# Minibinder replacements against ribosomal protein bS6

The target is small ribosomal subunit protein bS6 from Chloroflexota.

Target sequence: MREYELTYIVRPDIDDEAVATVASRVEQTITANGGRVLKSTSWGKRRLAYPIRRYNEGTYILLRAEMADRAIREVERQLKLSEDVIRHLLVRVEEPEAAEAAVPPEPPAQPEAPAE

Starting binder sequence: GFVTFIIEGGRVIRVRRALSGEEALFQAVPFMMLAEDAVPDLVRRGFSPEEIERVLRRRGEEIFPDYDVESVRVRRLGPDTYEVEIRLRRKPQ

Computed backbone of the complex, before any changes:
Amino acid sequence: MREYELTYIVRPDIDDEAVATVASRVEQTITANGGRVLKSTSWGKRRLAYPIRRYNEGTYILLRAEMADRAIREVERQLKLSEDVIRHLLVRVEEPEAAEAAVPPEPPAQPEAPAE
Amino acid sequence: GFVTFIIEGGRVIRVRRALSGEEALFQAVPFMMLAEDAVPDLVRRGFSPEEIERVLRRRGEEIFPDYDVESVRVRRLGPDTYEVEIRLRRKPQ
Repeated sequence: MREYELTYIVRPDIDDEAVATVASRVEQTITANGGRVLKSTSWGKRRLAYPIRRYNEGTYILLRAEMADRAIREVERQLKLSEDVIRHLLVRVEEPEAAEAAVPPEPPAQPEAPAE
Repeated sequence: GFVTFIIEGGRVIRVRRALSGEEALFQAVPFMMLAEDAVPDLVRRGFSPEEIERVLRRRGEEIFPDYDVESVRVRRLGPDTYEVEIRLRRKPQ
């Protein structure tokens, strides 16, 4: 098994709960096929650098996982057949850069304005 | 910073990147997707690595509004294997 980074883009016209369902199904496919999800992060809805399927925006999800060939094939099949995922990119990480990337804490959401 | 990735058999299959991995990877993902779409077709049309570099650089400048594209390098590693490197510098504001 090797570490992989999967980025996929979800169509912008479904709600956050539906996006979460798509993400959960991807993770389930990975684990059902012997993989292990290390991290899944939504980068949120963003304007696309170029149009995809006539959409000009989409929700980016970055997922890191350990997978072998079976899990990879099933995930790619799932993403290719999904009507909600408009693009994906699956790449192998050759070195443990993920450990370094996991070190910086995400900034918290903007502090709630205690001054109202 | 920069991202180096490998296209083999028409697919982006590996990534190497500099420090600040999440931000560098996030900024490079649209470019890697664009390269995956374009490079196999350009190779099939007989474009040289240098010609592919020029195409990718021009497109990279279009898709990175907050960054200057310092360079794009393309090296052929084998019959169906290409290494692409993009170097980005954040624009001053």

All structures and binding effects described here are computed predictions, not measurements.

## M33S

M33S ranks far worse than the starting design, our first reference. From the binder's first helix, Met33 reaches target Ile9, Arg87, His88 and Leu89, and its backbone hydrogen-bonds to that arginine. The serine mutant has no reliably predicted pose, probably because a short, polar side chain cannot fill this largely nonpolar site.

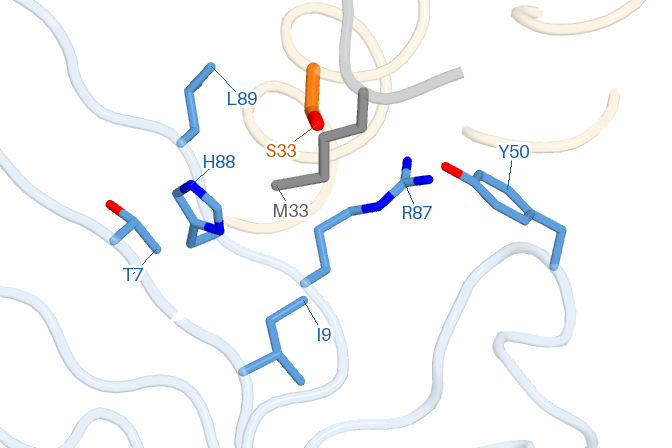
M33S near target Ile9, Arg87, His88 and Leu89, with the old side chain gray, the new one orange and target residues blue. In every panel, a dashed line is a polar contact in that particular model; the discussion ignores those that don't recur across predictions.

## I63V

I63V is predicted to be neutral. Valine, in the binder's second helix, still meets target Ala49, so isoleucine's extra carbon seems dispensable. The pose shifts, and binder Leu34 loses its backbone hydrogen bond to target Tyr50.

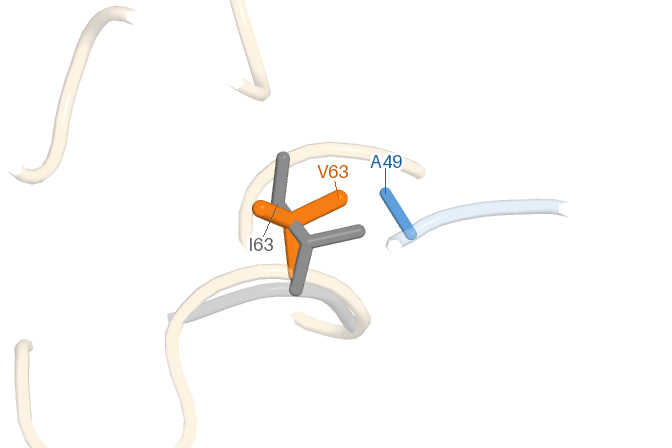
I63V beside target Ala49, with the old binder overlaid on the new pose.

## R14D

The charge reversal R14D ranks worse. Arg14, in the binder's second strand, lies against target Arg92 and forms a salt bridge with target Glu94. Aspartate instead brings a negative charge near that glutamate, a plausible source of repulsion. The binder also moves, breaking the backbone hydrogen bonds from its Ile13 and Val15 to target Arg92.

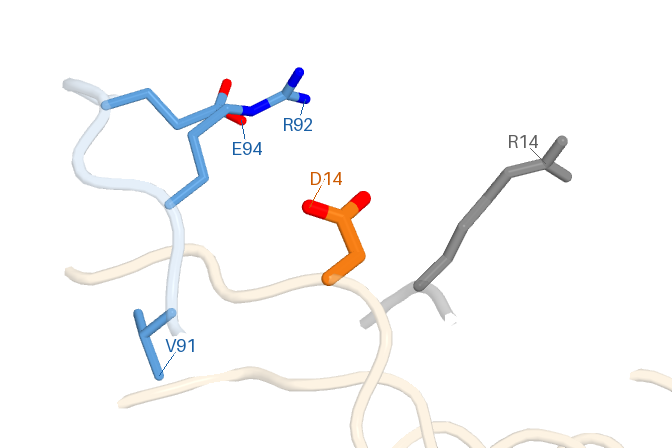
R14D with target Val91, Arg92 and Glu94.

## R73E

R73E leaves the ranking essentially unchanged. Neither residue at this position in the binder's third strand makes lasting contact with the target, which probably explains why the opposite charge is tolerated.

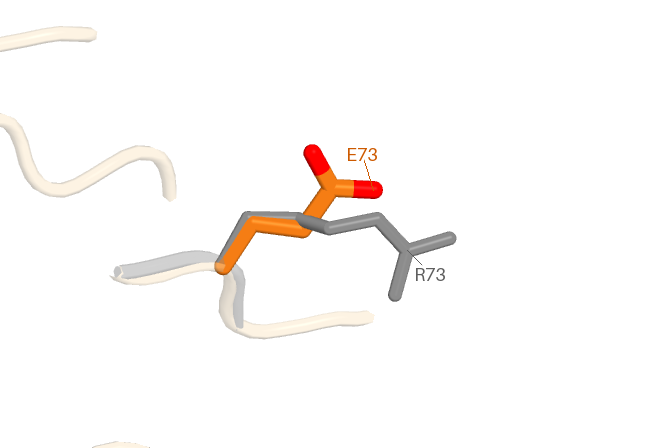
R73E with the old binder overlaid on the new pose and no target residue close enough to draw.

## R17N+M33V

Together, R17N+M33V are predicted to be strongly deleterious, leaving no dependable pose. The binder gives up strand residue Arg17, which touched target Glu97, and trades Met33 for a short, branched side chain less suited to a helix. Losing methionine's reach would fit the serine result, but the two replacements cannot be separated.

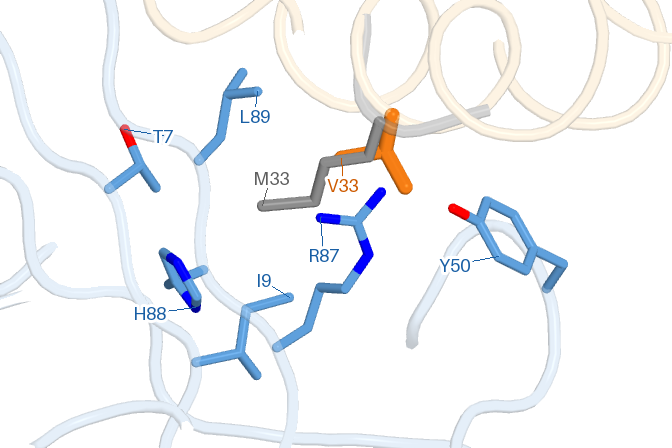
M33V laid onto the earlier pose, near target Ile9, Arg87 and Leu89.

## E22A

With E22A, the design ranks about level with the reference. Glu22, in the binder's first helix, only grazes target Trp43, and alanine only grazes target Glu100 in a shifted pose. There seems to be little here to lose.

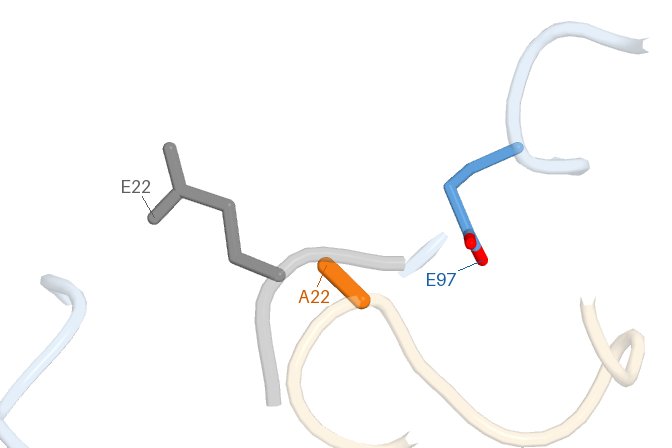
E22A near target Glu97, with the old binder overlaid on the new pose.

## F26P

F26P is predicted to be neutral. The binder's Phe26 ring rests against target Trp43 and Arg46; after a shift in pose, proline meets target Trp43 and Leu62. Proline often disrupts helices, but here it keeps some nonpolar contact, and the aromatic ring appears optional.

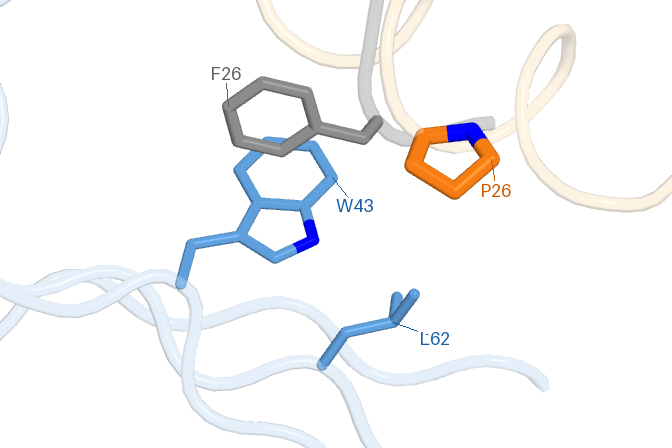
F26P with target Trp43 and Leu62, the old binder overlaid on the new pose.

## V12I+F26E

The double mutant V12I+F26E ranks much like the reference. At binder strand position 12, isoleucine keeps valine's contact with target Leu89 but loses Val91, while Glu26 has no lasting partner. The shifted binder also loses its backbone hydrogen bonds to target Arg92. New links, from binder Arg11 to target Glu76 and binder Asp37 to target Tyr50, may compensate. Broken strand pairing alone is therefore unlikely to explain R14D.

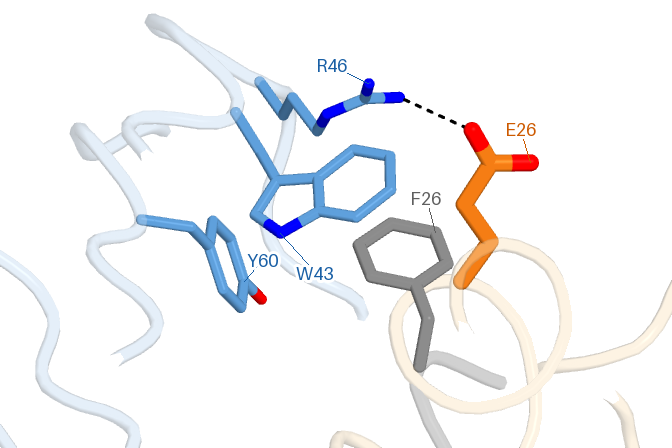
F26E with target Trp43, Arg46 and Tyr60.

## I13K

I13K ranks better and becomes the reference. Both isoleucine and lysine bond to target Arg92 through the backbone, so the contacts do not explain the gain. Lysine may simply suit an exposed strand position better.

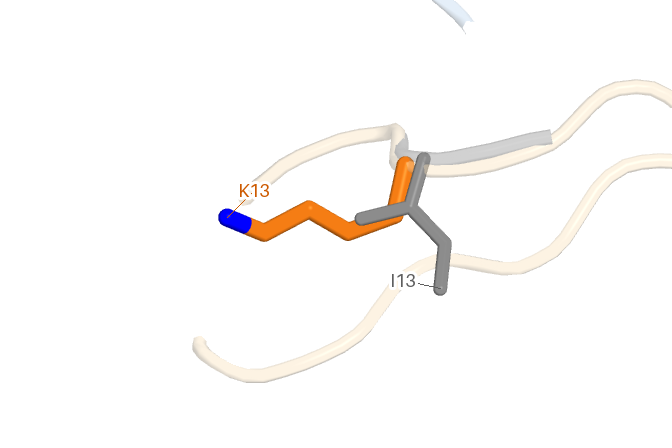
I13K, with no target residue close enough to draw.

## E36L+D37N

E36L+D37N ranks far worse, and no convincing pose emerges. Glu36 and Asp37, on the binder's first helix, both form salt bridges with target Arg87, and Asp37 also hydrogen-bonds to target Tyr50. Removing both charges probably leaves the arginine without an acidic partner, though neither replacement is tested alone.

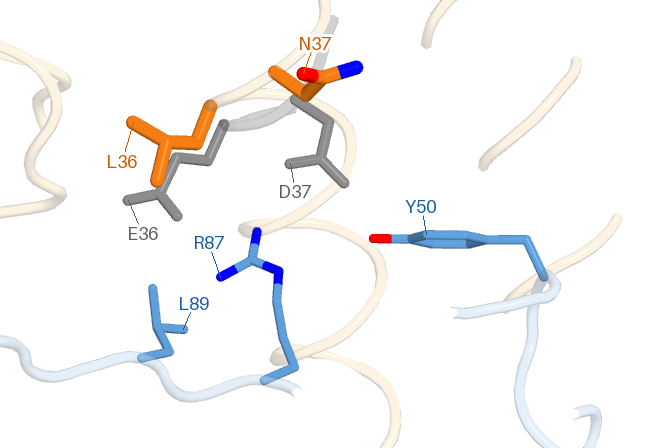
E36L+D37N laid onto the earlier pose, with target Tyr50, Arg87 and Leu89.

## G21V+M33Y

The prediction for G21V+M33Y is strongly deleterious, again without a trustworthy pose. Binder Gly21 sits in a loop with no stable target contact, whereas Met33 nestles against target Ile9 and Leu89. A rigid tyrosine ring may fit poorly where flexible methionine does, although valine could also strain the loop.

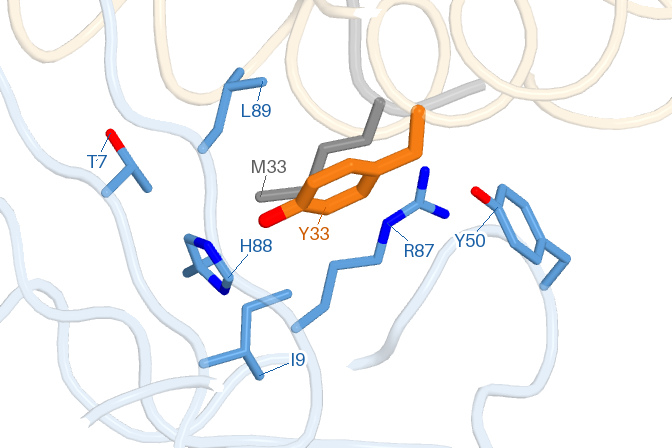
M33Y among target Thr7, Ile9, Tyr50, Arg87, His88 and Leu89.

## K13Y+R14H

K13Y+R14H is predicted to be deleterious. Binder position 13 loses its backbone bond to target Arg92. His14 hydrogen-bonds to target Glu94 but lacks arginine's salt bridge and its contact with Arg92. This fits a preference for a long, positive side chain at 14, though tyrosine may share the blame.

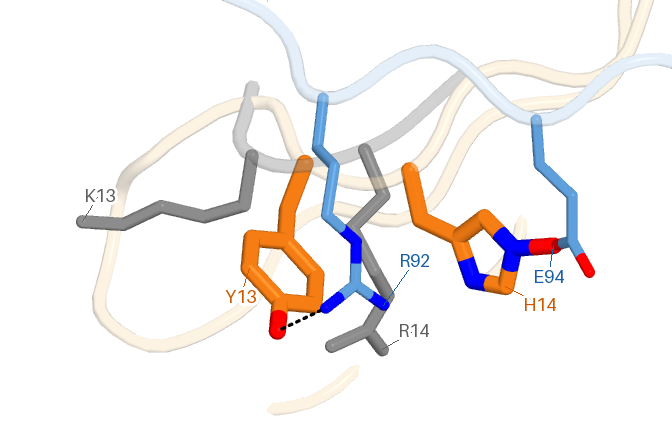
K13Y+R14H with target Arg92 and Glu94.

## G21F

G21F ranks on a par with the reference. Phenylalanine extends from the binder loop to target Arg64, but the new contact brings no clear benefit. This tolerance of bulk points toward M33Y as the trouble in G21V+M33Y, although valine could behave differently.

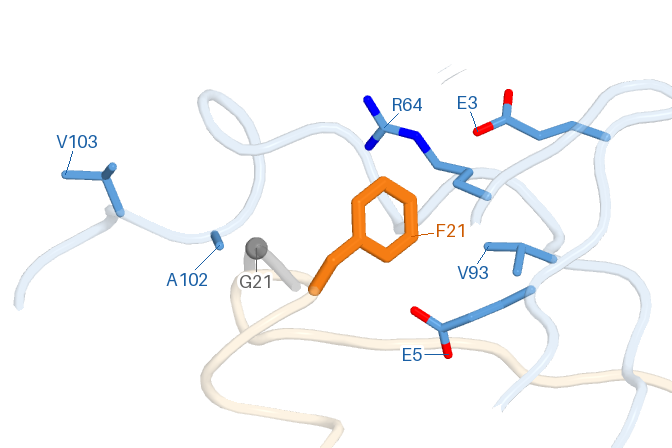
G21F near target Glu5, Arg64 and Val93.

## F5M+V29I

F5M+V29I ranks far better and is carried forward, joining I13K in the reference. Position 5, in the binder's first strand, has no persistent target contact before or after. At helix position 29, isoleucine keeps valine's contact with target Thr7 but loses Leu89, while binder Val15 gains target Val93. These small changes hardly explain so large a gain. Better packing within the binder is possible, and this mutant cannot apportion the credit.

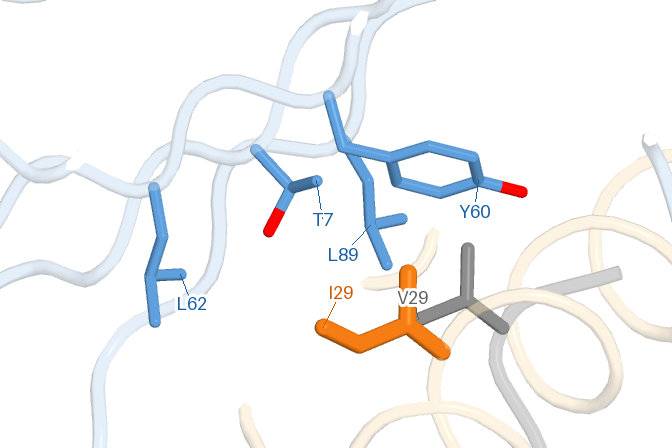
V29I with target Thr7, Tyr60, Leu62 and Leu89.

## P30N

P30N is predicted to be strongly beneficial, giving a new reference. Pro30, in the binder's first helix, touches target Ala49. Asparagine keeps that contact, lies against target Tyr60 and hydrogen-bonds to it. The gain plausibly comes from this polar partner for tyrosine, and perhaps from restoring the backbone NH that proline lacks. Elsewhere, binder Phe2 gains contact with target Pro96 and Glu100.

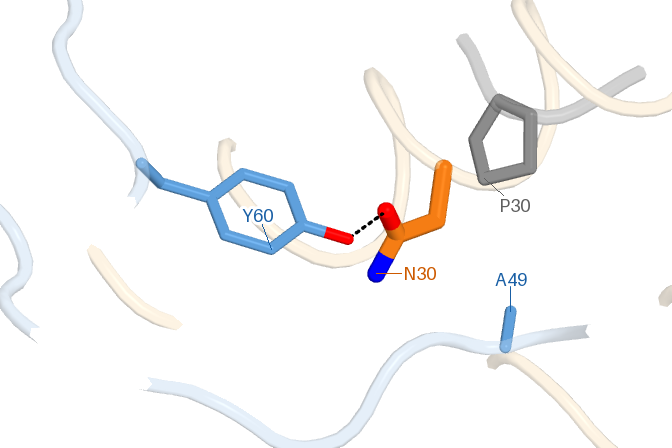
P30N with target Ala49 and Tyr60.

## R90E

R90E is neutral in the prediction. Arg90, in the binder's fourth strand, pairs with target Glu106 and touches Ala109; glutamate keeps neither contact. These partners lie in the target's proline-rich tail, whose likely flexibility may make them worth little. The binder's own Arg87 also gains a hydrogen bond to the backbone of target Glu100.

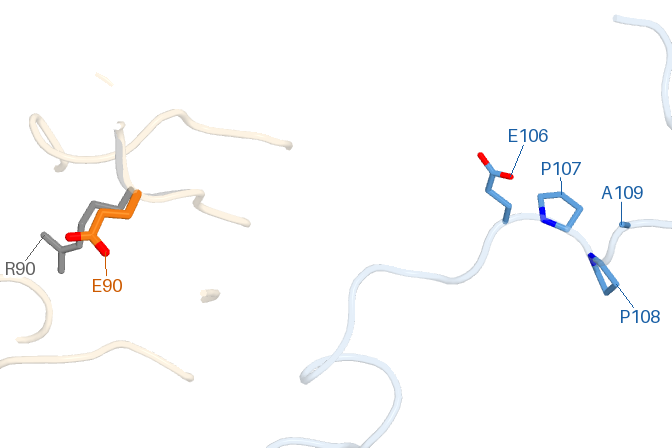
R90E with target Glu106, Pro107, Pro108 and Ala109.

## S20Y

S20Y ranks neither better nor worse. Serine and tyrosine alike merely brush target Glu106 from a binder loop, so the larger side chain apparently finds nothing useful to fill.

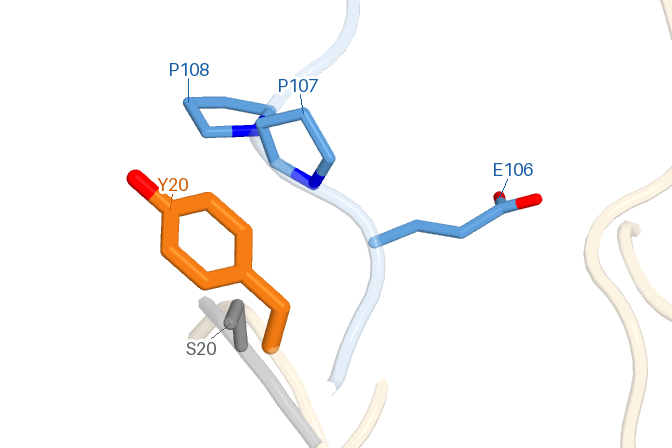
S20Y near target Glu106, Pro107 and Pro108.

## D37W

The effect of D37W is predicted to be neutral. The binder loses aspartate's salt bridge to target Arg87 and hydrogen bond to target Tyr50, but tryptophan lies against that tyrosine. Binder Asn30 and Arg59 also gain hydrogen bonds to the target backbone. Binder Glu36 remains, suggesting that one acidic partner for the arginine can suffice, at least with these new contacts.

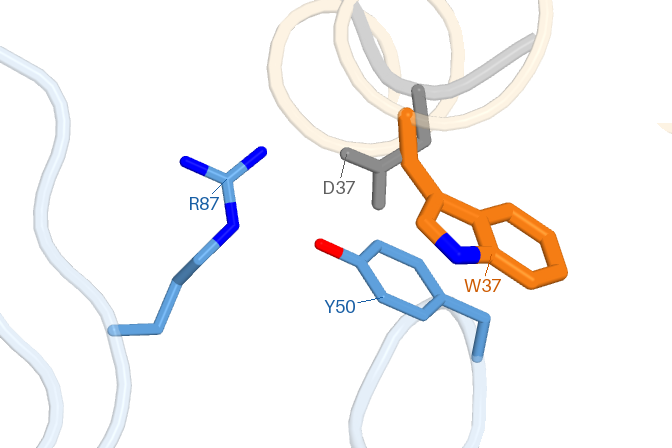
D37W with target Tyr50 and Arg87.

## I29V

The reversion I29V ranks about the same as the reference. Both side chains reach from the binder helix to target Thr7 and Trp43. This suggests that F5M supplied much of the gain in F5M+V29I, although Asn30 is now present and could alter what position 29 needs.

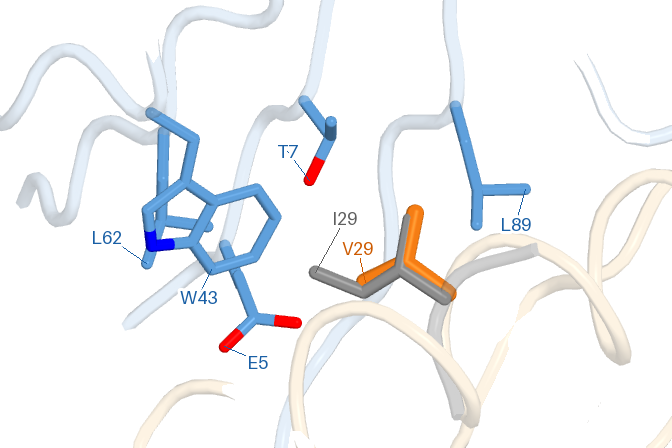
I29V with target Thr7, Trp43, Leu62 and Leu89.

## The final design

The best design carries F5M+I13K+V29I+P30N. It ranks far better than the start, and its interface is predicted with confidence.

Final sequence: GFVTMIIEGGRVKRVRRALSGEEALFQAINFMMLAEDAVPDLVRRGFSPEEIERVLRRRGEEIFPDYDVESVRVRRLGPDTYEVEIRLRRKPQ

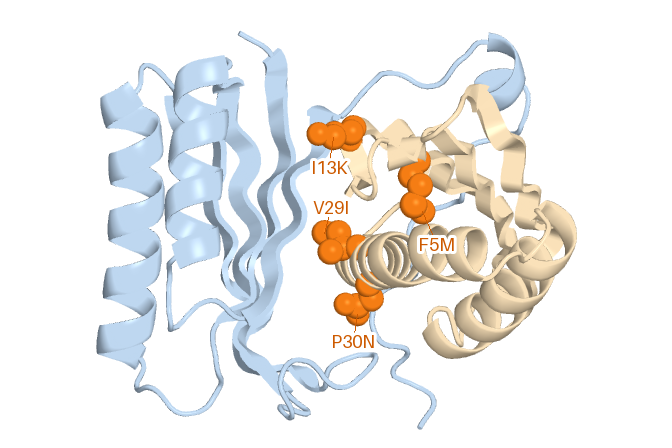
The final complex, with the target pale blue, the binder pale orange and side chains that differ from the start as orange spheres.

## What bS6 wants from a binder

The predictions favor an interface carried by the binder's first helix and second strand. On the helix, they favor long, flexible Met33 against target Thr7, Ile9 and Leu89, and Asn30 hydrogen-bonded to target Tyr60. Valine or isoleucine serves at binder position 29. Target Arg87 appears to need an acidic partner, with binder Glu36 the safer one to keep, since position 37 accepts tryptophan.

On the strand, the favored design pairs its backbone with target Arg92 and Glu94, sets binder Val12 and Val15 against target Val91, and offers Arg14 to target Glu94. Binder Lys13 is preferred to isoleucine, and probably Met5 to phenylalanine, for reasons the contacts do not reveal.

The predictions argue against replacing binder Met33, placing an acid at 14, keeping proline at 30, or removing both charges at 36 and 37. Binder positions 20, 21, 22, 26, 63, 73 and 90 tolerate certain replacements, but none of these brings a clear predicted gain.